# Reading the interface of a minibinder for a poplar ribosomal protein

The target is a ribosomal protein eL8/eL30/eS12/Gadd45 domain-containing protein from Populus: MVTAKKTKKTHESINNRLALVMKSGKYTLGYKTVLKSLRSSKGKLILLSNNCPPLRKSEIEYYAMLAKVGVHHYNGNNVDLGTACGKYFRVSCLSIVDAGDSDIIKTVPGDH

The starting design is a 72-residue minibinder: GGEEERRELEEDAREFRAIEEIEREIERLVEENRGANDRAFERLLRRFERRLPRSLLPFIREYYRQKAREAQ

This is the structural model for those sequences.
């Protein structure tokens, strides 16, 4: 019971942190720009939707590992992630360049 | 401006669809063979090479190997 409520609250909390990044921070959305952010050492945390194509996920994870940037597997599909970013389009991957006022980089785990 | 951004979005969408398509084709190939069929895979890969970023090719090969192992 408590665990189920915490799971939903955690998902919503991540969405709030994302919304704050979108409002106050810097980010890039989409496959090509996410890779660019890793090559240029600008990305600080990568988020992938749960339906991001496996090939795209594998490539992004590889380059994130080389750049020592965490990858968070968002608990929602690309529609959910796009909505969480405040967008009218689907987002399968994104890179947070500057968290702004959000504590998302400090509080959301990323795989290394 | 607007026209250059439109072209980039269209190209990204084509690449995204090509990635989804080759994933499905690899899964189908592996399922039909209940494992690896390297000649069929290389034939499939050649059909897609012009539609996909070159940087993705090693990942496509590893994806195929992983799927073939899972089908055993």
């Amino acid at each position: 019971m408590v665990t189920a409520k915490k799971t939903k609250k955690t998902h919503e909390s991540i969405n709030n942190r994302l919304a704050l990044v979108m409002k106050s921070g810097k980010y890039t959305l989409g496959y090509k720009t996410v890779l660019k952010s890793l090559r240029s050492s600008k990305g600080k945390l990568i988020l992938l939707s749960n339906n991001c194509p496996p090939l795209r996920k594998s490539e992004i994870e590889y380059y994130a590992m080389l750049a020592k940037v965490g990858v968070h597997h968002y608990n929602g599909n690309n529609v959910d992630l796009g909505t969480a970013c405040g967008k009218y389009f689907r987002v399968s991957c994104l890179s947070i360049v500057d968290a702004g006022d959000s504590d998302i980089i400090k509080t959301v785990p990323g795989d290394h | 401006g607007g026209e250059e951004e439109r072209r980039e979005l269209e190209e990204d969408a084509r690449e995204f669809r090509a990635i989804e398509e080759i994933e499905r084709e690899i899964e189908r190939l592996v399922e039909e063979n209940r494992g690896a069929n390297d000649r069929a895979f290389e034939r499939l890969l050649r059909r897609f090479e012009r539609r996909l970023p070159r940087s993705l090719l090693p990942f496509i090969r590893e994806y195929y190997r992983q799927k073939a192992r899972e089908a055993q």

The target site includes a stretch from L29 to T33, with K87 and F89 nearby. It continues across the loop residue P53 to a helix bearing P54, L55, R56, S58, E59 and Y62. The binder faces it mainly with helices 1 and 3.

All structures and binding effects here are computed, not measured, so read them as predictions. Each step makes one mutation in the template, meaning the best design so far.

## Step 1: E23K

Problem: If E23K is the only difference from the starting design, does predicted binding remain the same?

Solution: No, it is predicted to fall sharply. Binder E23, in helix 1, rests against target P54 and L55 and hydrogen-bonds to the L55 backbone. With lysine, no reliable bound arrangement emerges. A carboxylate can accept a backbone hydrogen bond and lysine's charged amine cannot, which may explain the loss.

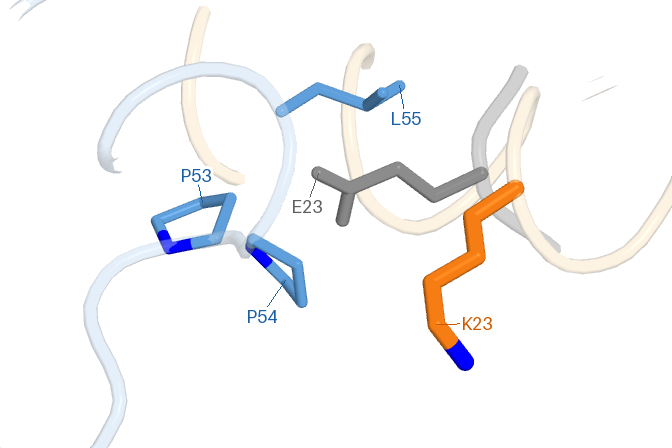
E23K is shown with the old side chain in gray, the new one in orange, and target P53, P54 and L55 in blue. Each close-up shows one of several predicted models, with close polar atoms joined by dashes; the text follows the consensus of the predictions, so the two can differ.

## Step 2: A18I

Problem: Would swapping the template for the A18I variant improve predicted binding?

Solution: Yes, it is a predicted improvement, and A18I joins the template. Neither alanine nor isoleucine makes a lasting contact with the target from this helix 1 position, so the contacts do not explain the gain.

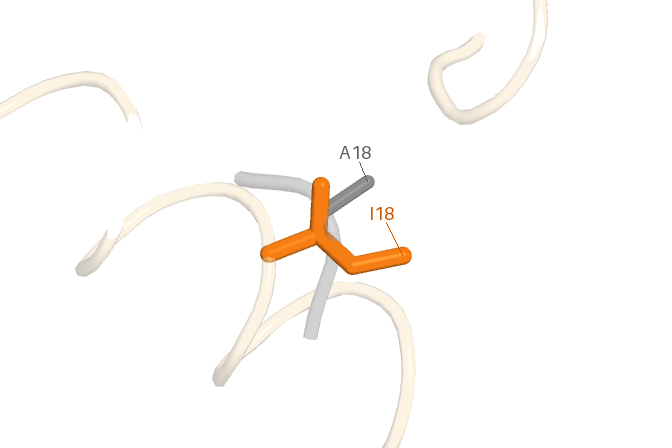
A18I is shown with no target residue close enough to draw.

## Step 3: I19T

Problem: Does I19T strengthen the binder's modelled hold on the target?

Solution: Yes, predicted binding strengthens greatly, and I19T is carried forward. In helix 1, I19 touches target P53, L55 and R56, while threonine keeps only P53 and L55. Elsewhere, binder E5 gains packing against target K87, binder P53 against target Y31, and binder L56 against target L55. A smaller, more polar side chain may ease crowding near target R56 and let the surfaces settle together.

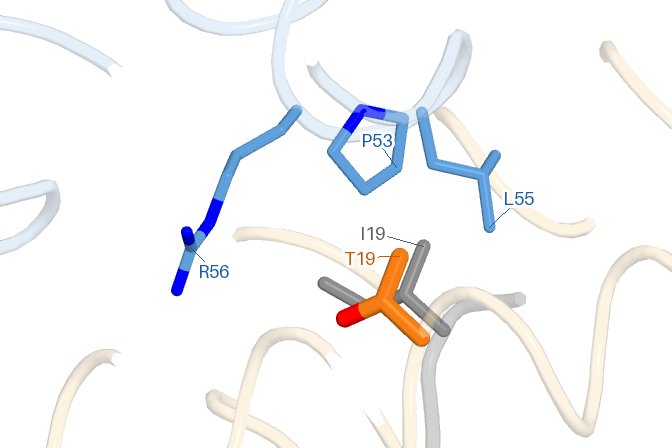
I19T is shown beside target P53, L55 and R56.

## Step 4: F59Q

Problem: As we decide which designs to keep, should we expect F59Q to bind worse than the template?

Solution: Yes, it is predicted to be far worse. Binder F59, in helix 3, lies against target S58, E59 and Y62, and the glutamine variant cannot be placed on the target with confidence. A flexible polar amide probably makes a poor substitute for a broad ring against this helix.

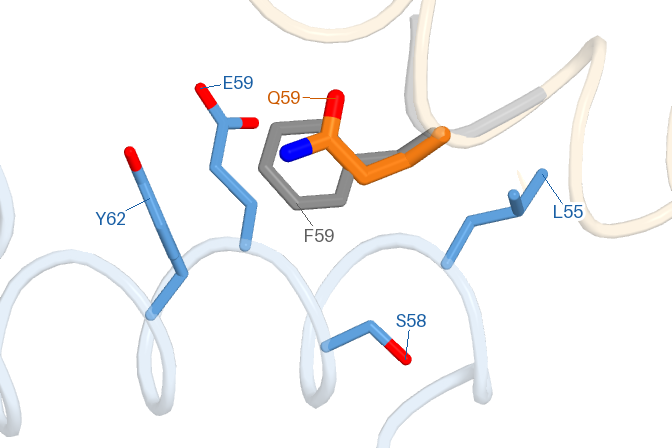
F59Q appears with target L55, S58, E59 and Y62.

## Step 5: I60F

Problem: With I60F as the only change to the template, is binding expected to hold steady?

Solution: No, a large decrease is predicted. Binder I60, also in helix 3, nestles against target L55. Phenylalanine preserves the hydrophobic character, yet leaves the complex uncertain. Its larger, rigid ring may not fit the space that isoleucine fills.

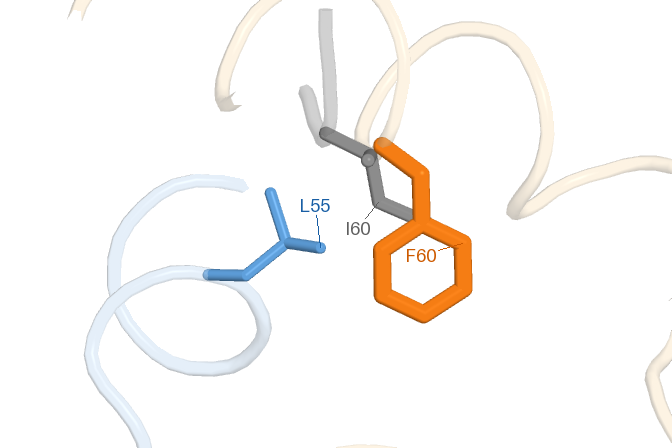
I60F is shown next to target L55.

## Step 6: E5R

Problem: Would trading the template for the E5R variant give a better predicted binder?

Solution: No, the prediction is a major setback. Binder E5, early in helix 1, packs against target K87 and forms a salt bridge with it. Arginine instead puts a positive charge beside that positive lysine. Binder R6, L9 and D12 also lose their packing against target F89, L29 and G30, respectively, suggesting that repulsion loosens this end of the helix.

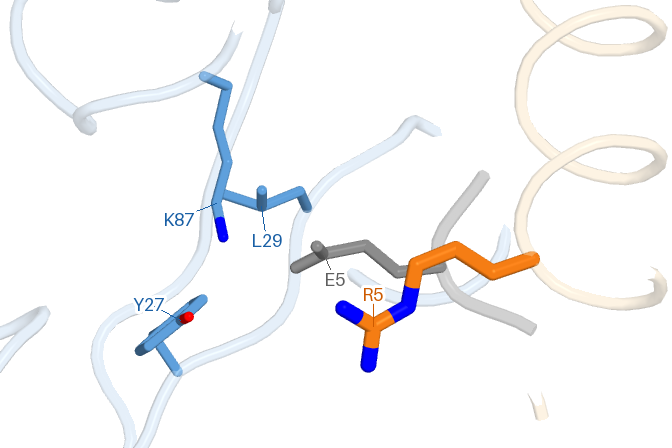
E5R appears with target Y27, L29 and K87.

## Step 7: D12L

Problem: Does D12L tighten the computed binding?

Solution: No, predicted binding gets much weaker. Binder D12, in helix 1, sits against target G30, hydrogen-bonds to the Y31 backbone, and engages R56 through a salt bridge and a backbone hydrogen bond. The leucine variant yields no dependable complex, plausibly because a nonpolar side chain can neither pair with arginine nor accept a hydrogen bond.

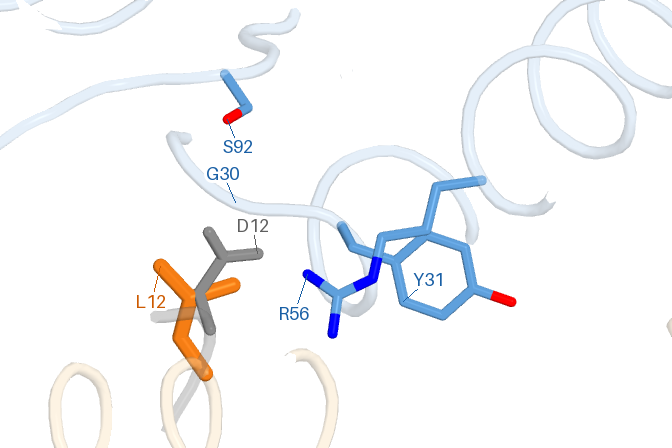
D12L is shown among target G30, Y31, R56 and S92.

## Step 8: D12Q

Problem: Should we expect the D12Q variant to bind worse than the template?

Solution: Yes, its computed binding is far worse. Glutamine retains the contact with target G30 but loses aspartate's bonds to Y31 and R56. Binder E5 shifts its packing from target K87 to F89, binder T19 gains a hydrogen bond to target R56, and binder P53 parts from target Y31. Together with D12L, this suggests that aspartate's charge and short reach matter, and that polarity alone is insufficient.

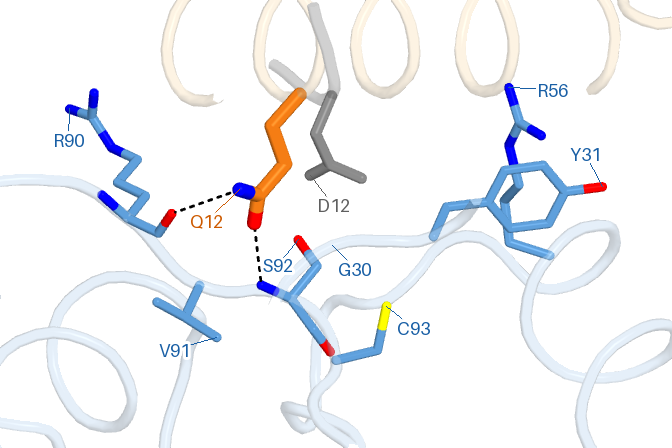
D12Q appears with target residues including G30, Y31, R56 and S92.

## Step 9: E23W

Problem: If E23W alone separates a variant from the template, does modelled binding stay the same?

Solution: No, it is predicted to drop steeply. Binder E23 now lies against target P53, P54 and L55 and still hydrogen-bonds to the L55 backbone. Tryptophan leaves the binder without a convincing placement. Like lysine, it lacks glutamate's acceptor oxygens, so both results point toward that hydrogen bond.

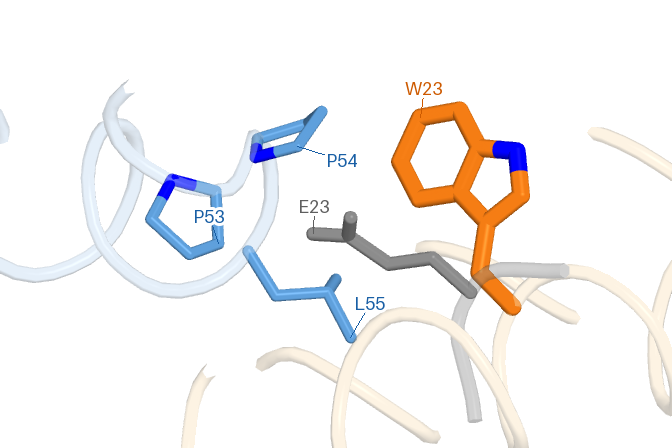
E23W is shown beside target P53, P54 and L55.

## Step 10: E15N

Problem: Would replacing the template with the E15N variant improve predicted binding?

Solution: No, it is predicted to be a lateral change, and the template keeps E15. This helix 1 glutamate only grazes target Y31, K32 and R56. Asparagine packs against Y31 and hydrogen-bonds to R56, but new contacts need not bring a net gain. The cost of taking polar groups out of water may offset them.

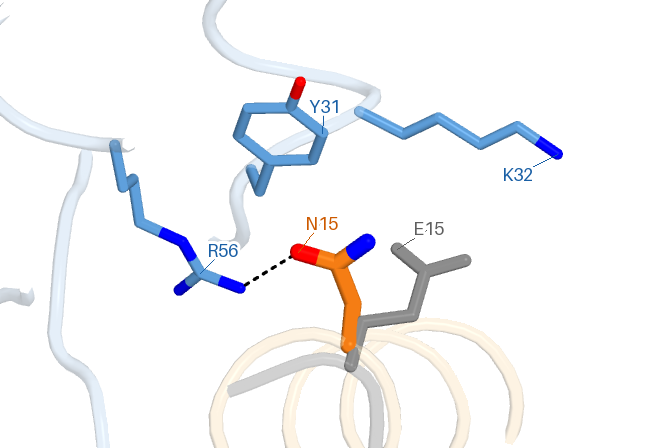
E15N appears with target Y31, K32 and R56.

## Step 11: F59L

Problem: Is F59L expected to strengthen binding?

Solution: No, modelled binding weakens greatly. Where binder F59 covers target S58, E59 and Y62, leucine gives no trustworthy bound structure. Since both a polar and a nonpolar replacement fare badly, the ring's size and flat shape seem to matter beyond its hydrophobicity.

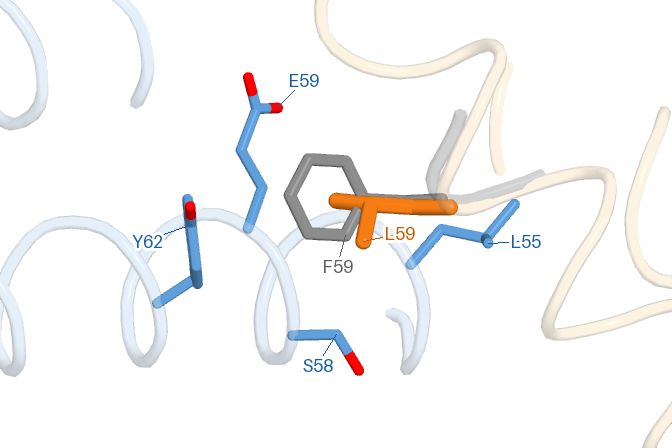
F59L is shown with target L55, S58, E59 and Y62.

## Step 12: E15V

Problem: In choosing what to keep, should we expect E15V to bind worse than the template?

Solution: Yes, the prediction is much worse. Of the target residues that glutamate brushes, valine reaches only R56, and faintly. Binder D12 gains packing and binder S55 a hydrogen bond with target Y31. However, binder E5 and R6 lose their packing against target K87 and F89, and binder E11 loses its salt bridge to target K32. Helix 1 may shift unfavorably around the short, branched side chain.

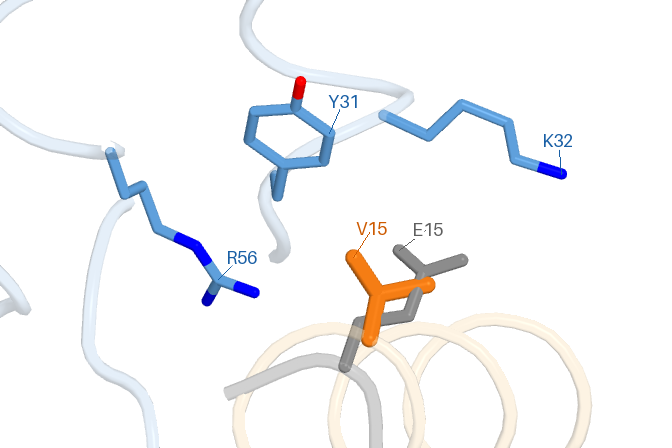
E15V is shown near target Y31, K32 and R56.

## Step 13: E15I

Problem: If E15I is the sole difference from the template, is predicted binding unchanged?

Solution: No, it is predicted to increase, and E15I enters the template. Isoleucine turns glutamate's glancing contacts into packing against target Y31 and K32, and binder E11 also gains packing against K32. One carbon larger than valine, isoleucine may be just long enough to reach the tyrosine ring and the hydrocarbon part of the lysine.

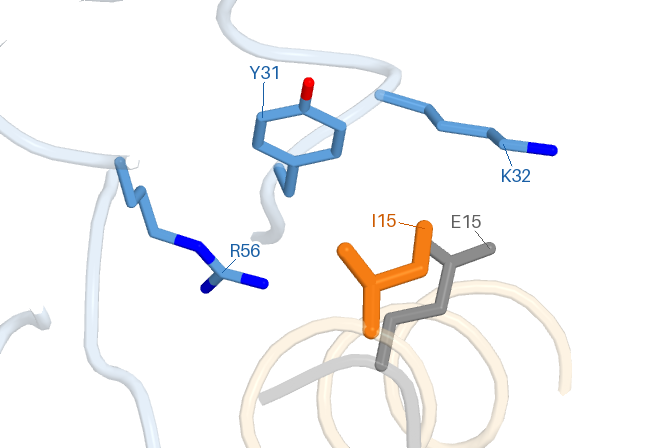
E15I appears beside target Y31, K32 and R56.

## Step 14: E8T

Problem: Would exchanging the template for the E8T variant improve computed binding?

Solution: No, it is a large predicted setback. Binder E8, in helix 1, leans on target T33, which threonine hardly reaches. The shorter side chain probably gives up useful contact, and threonine is also generally less favorable in a helix.

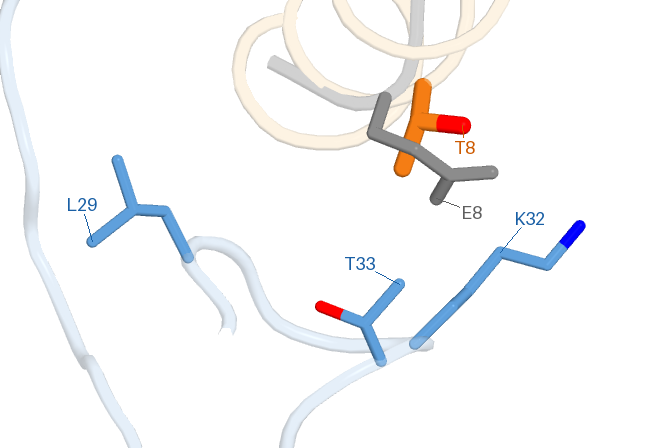
E8T is shown with target L29, K32 and T33.

## Step 15: E20D

Problem: Does E20D strengthen predicted binding to the target?

Solution: No, binding is expected to become much weaker. Binder E20, in helix 1, rests against target P53, whereas aspartate only skims it. The charge is unchanged and the side chain is one methylene shorter, so lost reach is a likely cause, though aspartate's lower helix preference could contribute.

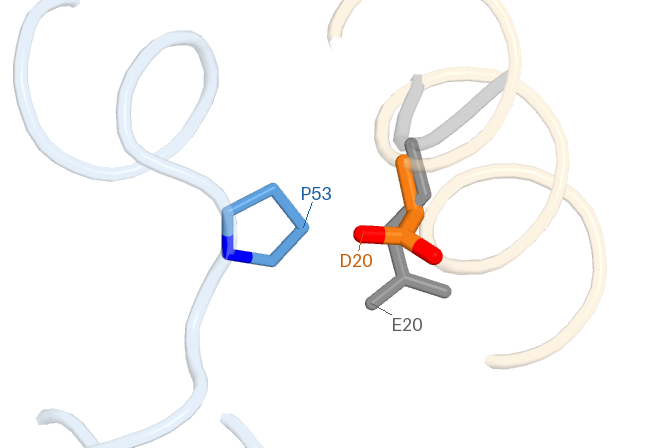
E20D appears next to target P53.

## Step 16: E8M

Problem: Should we expect the E8M variant to hold the target less well than the template does?

Solution: Yes, it is predicted to bind far worse. Glutamate's packing against target T33 gives way to faint contacts with L29 and T33. Methionine is long and suits helices, so length and helix preference cannot explain both replacements of binder E8. The carboxylate may matter, although the contacts do not show how.

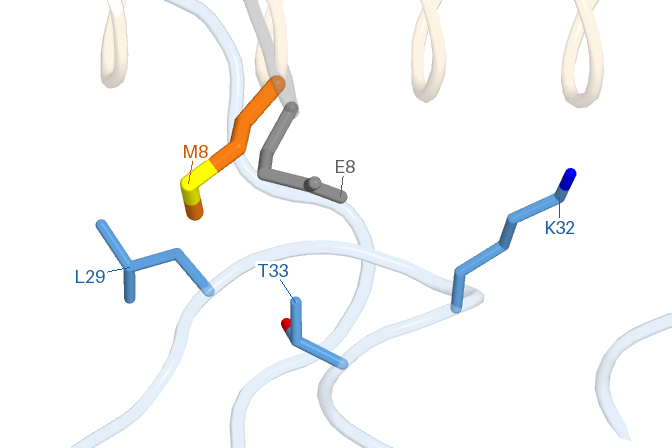
E8M is shown near target L29, K32 and T33.

## The overall best design

The best design carries A18I/I19T/E15I: GGEEERRELEEDARIFRITEEIEREIERLVEENRGANDRAFERLLRRFERRLPRSLLPFIREYYRQKAREAQ

It is predicted to bind far better than the starting design, and its interface is modelled with confidence.

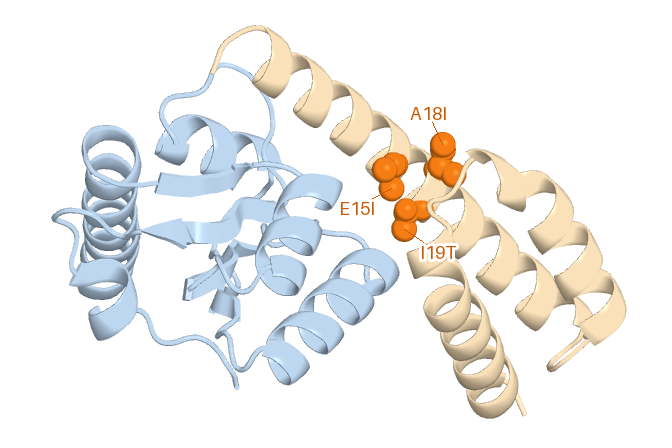
The final complex is shown with the target in pale blue, the binder in pale orange, and the A18I/I19T/E15I side chains as orange spheres.

## What this target wants from a binder

Along binder helix 1, the predictions favor acidic side chains of particular lengths. Binder E5 pairs with target K87, binder D12 engages target R56 and the Y31 backbone, and binder E23 bonds to the backbone of target L55. Glutamates at binder positions 8 and 20 reach target T33 and P53, respectively.

Between these, the predictions favor isoleucine at binder position 15, against target Y31 and K32, and threonine at 19, against target P53 and L55. Isoleucine at 18 helps without a steady contact. In helix 3, they favor phenylalanine at 59, across target S58, E59 and Y62, and isoleucine at 60, against target L55. Binder L9, E11, F16, P53, S55, L56 and Y63 also line the interface, but their alternatives are untested.

The predictions argue against reversing the charge at binder position 5, removing the carboxylate at 8, 12 or 23, shortening 20, placing valine at 15, giving up the ring at 59, or adding one at 60. Even similar side chains are not interchangeable here: at positions 15 and 20, a single carbon separates the favored residue from one predicted to bind far worse.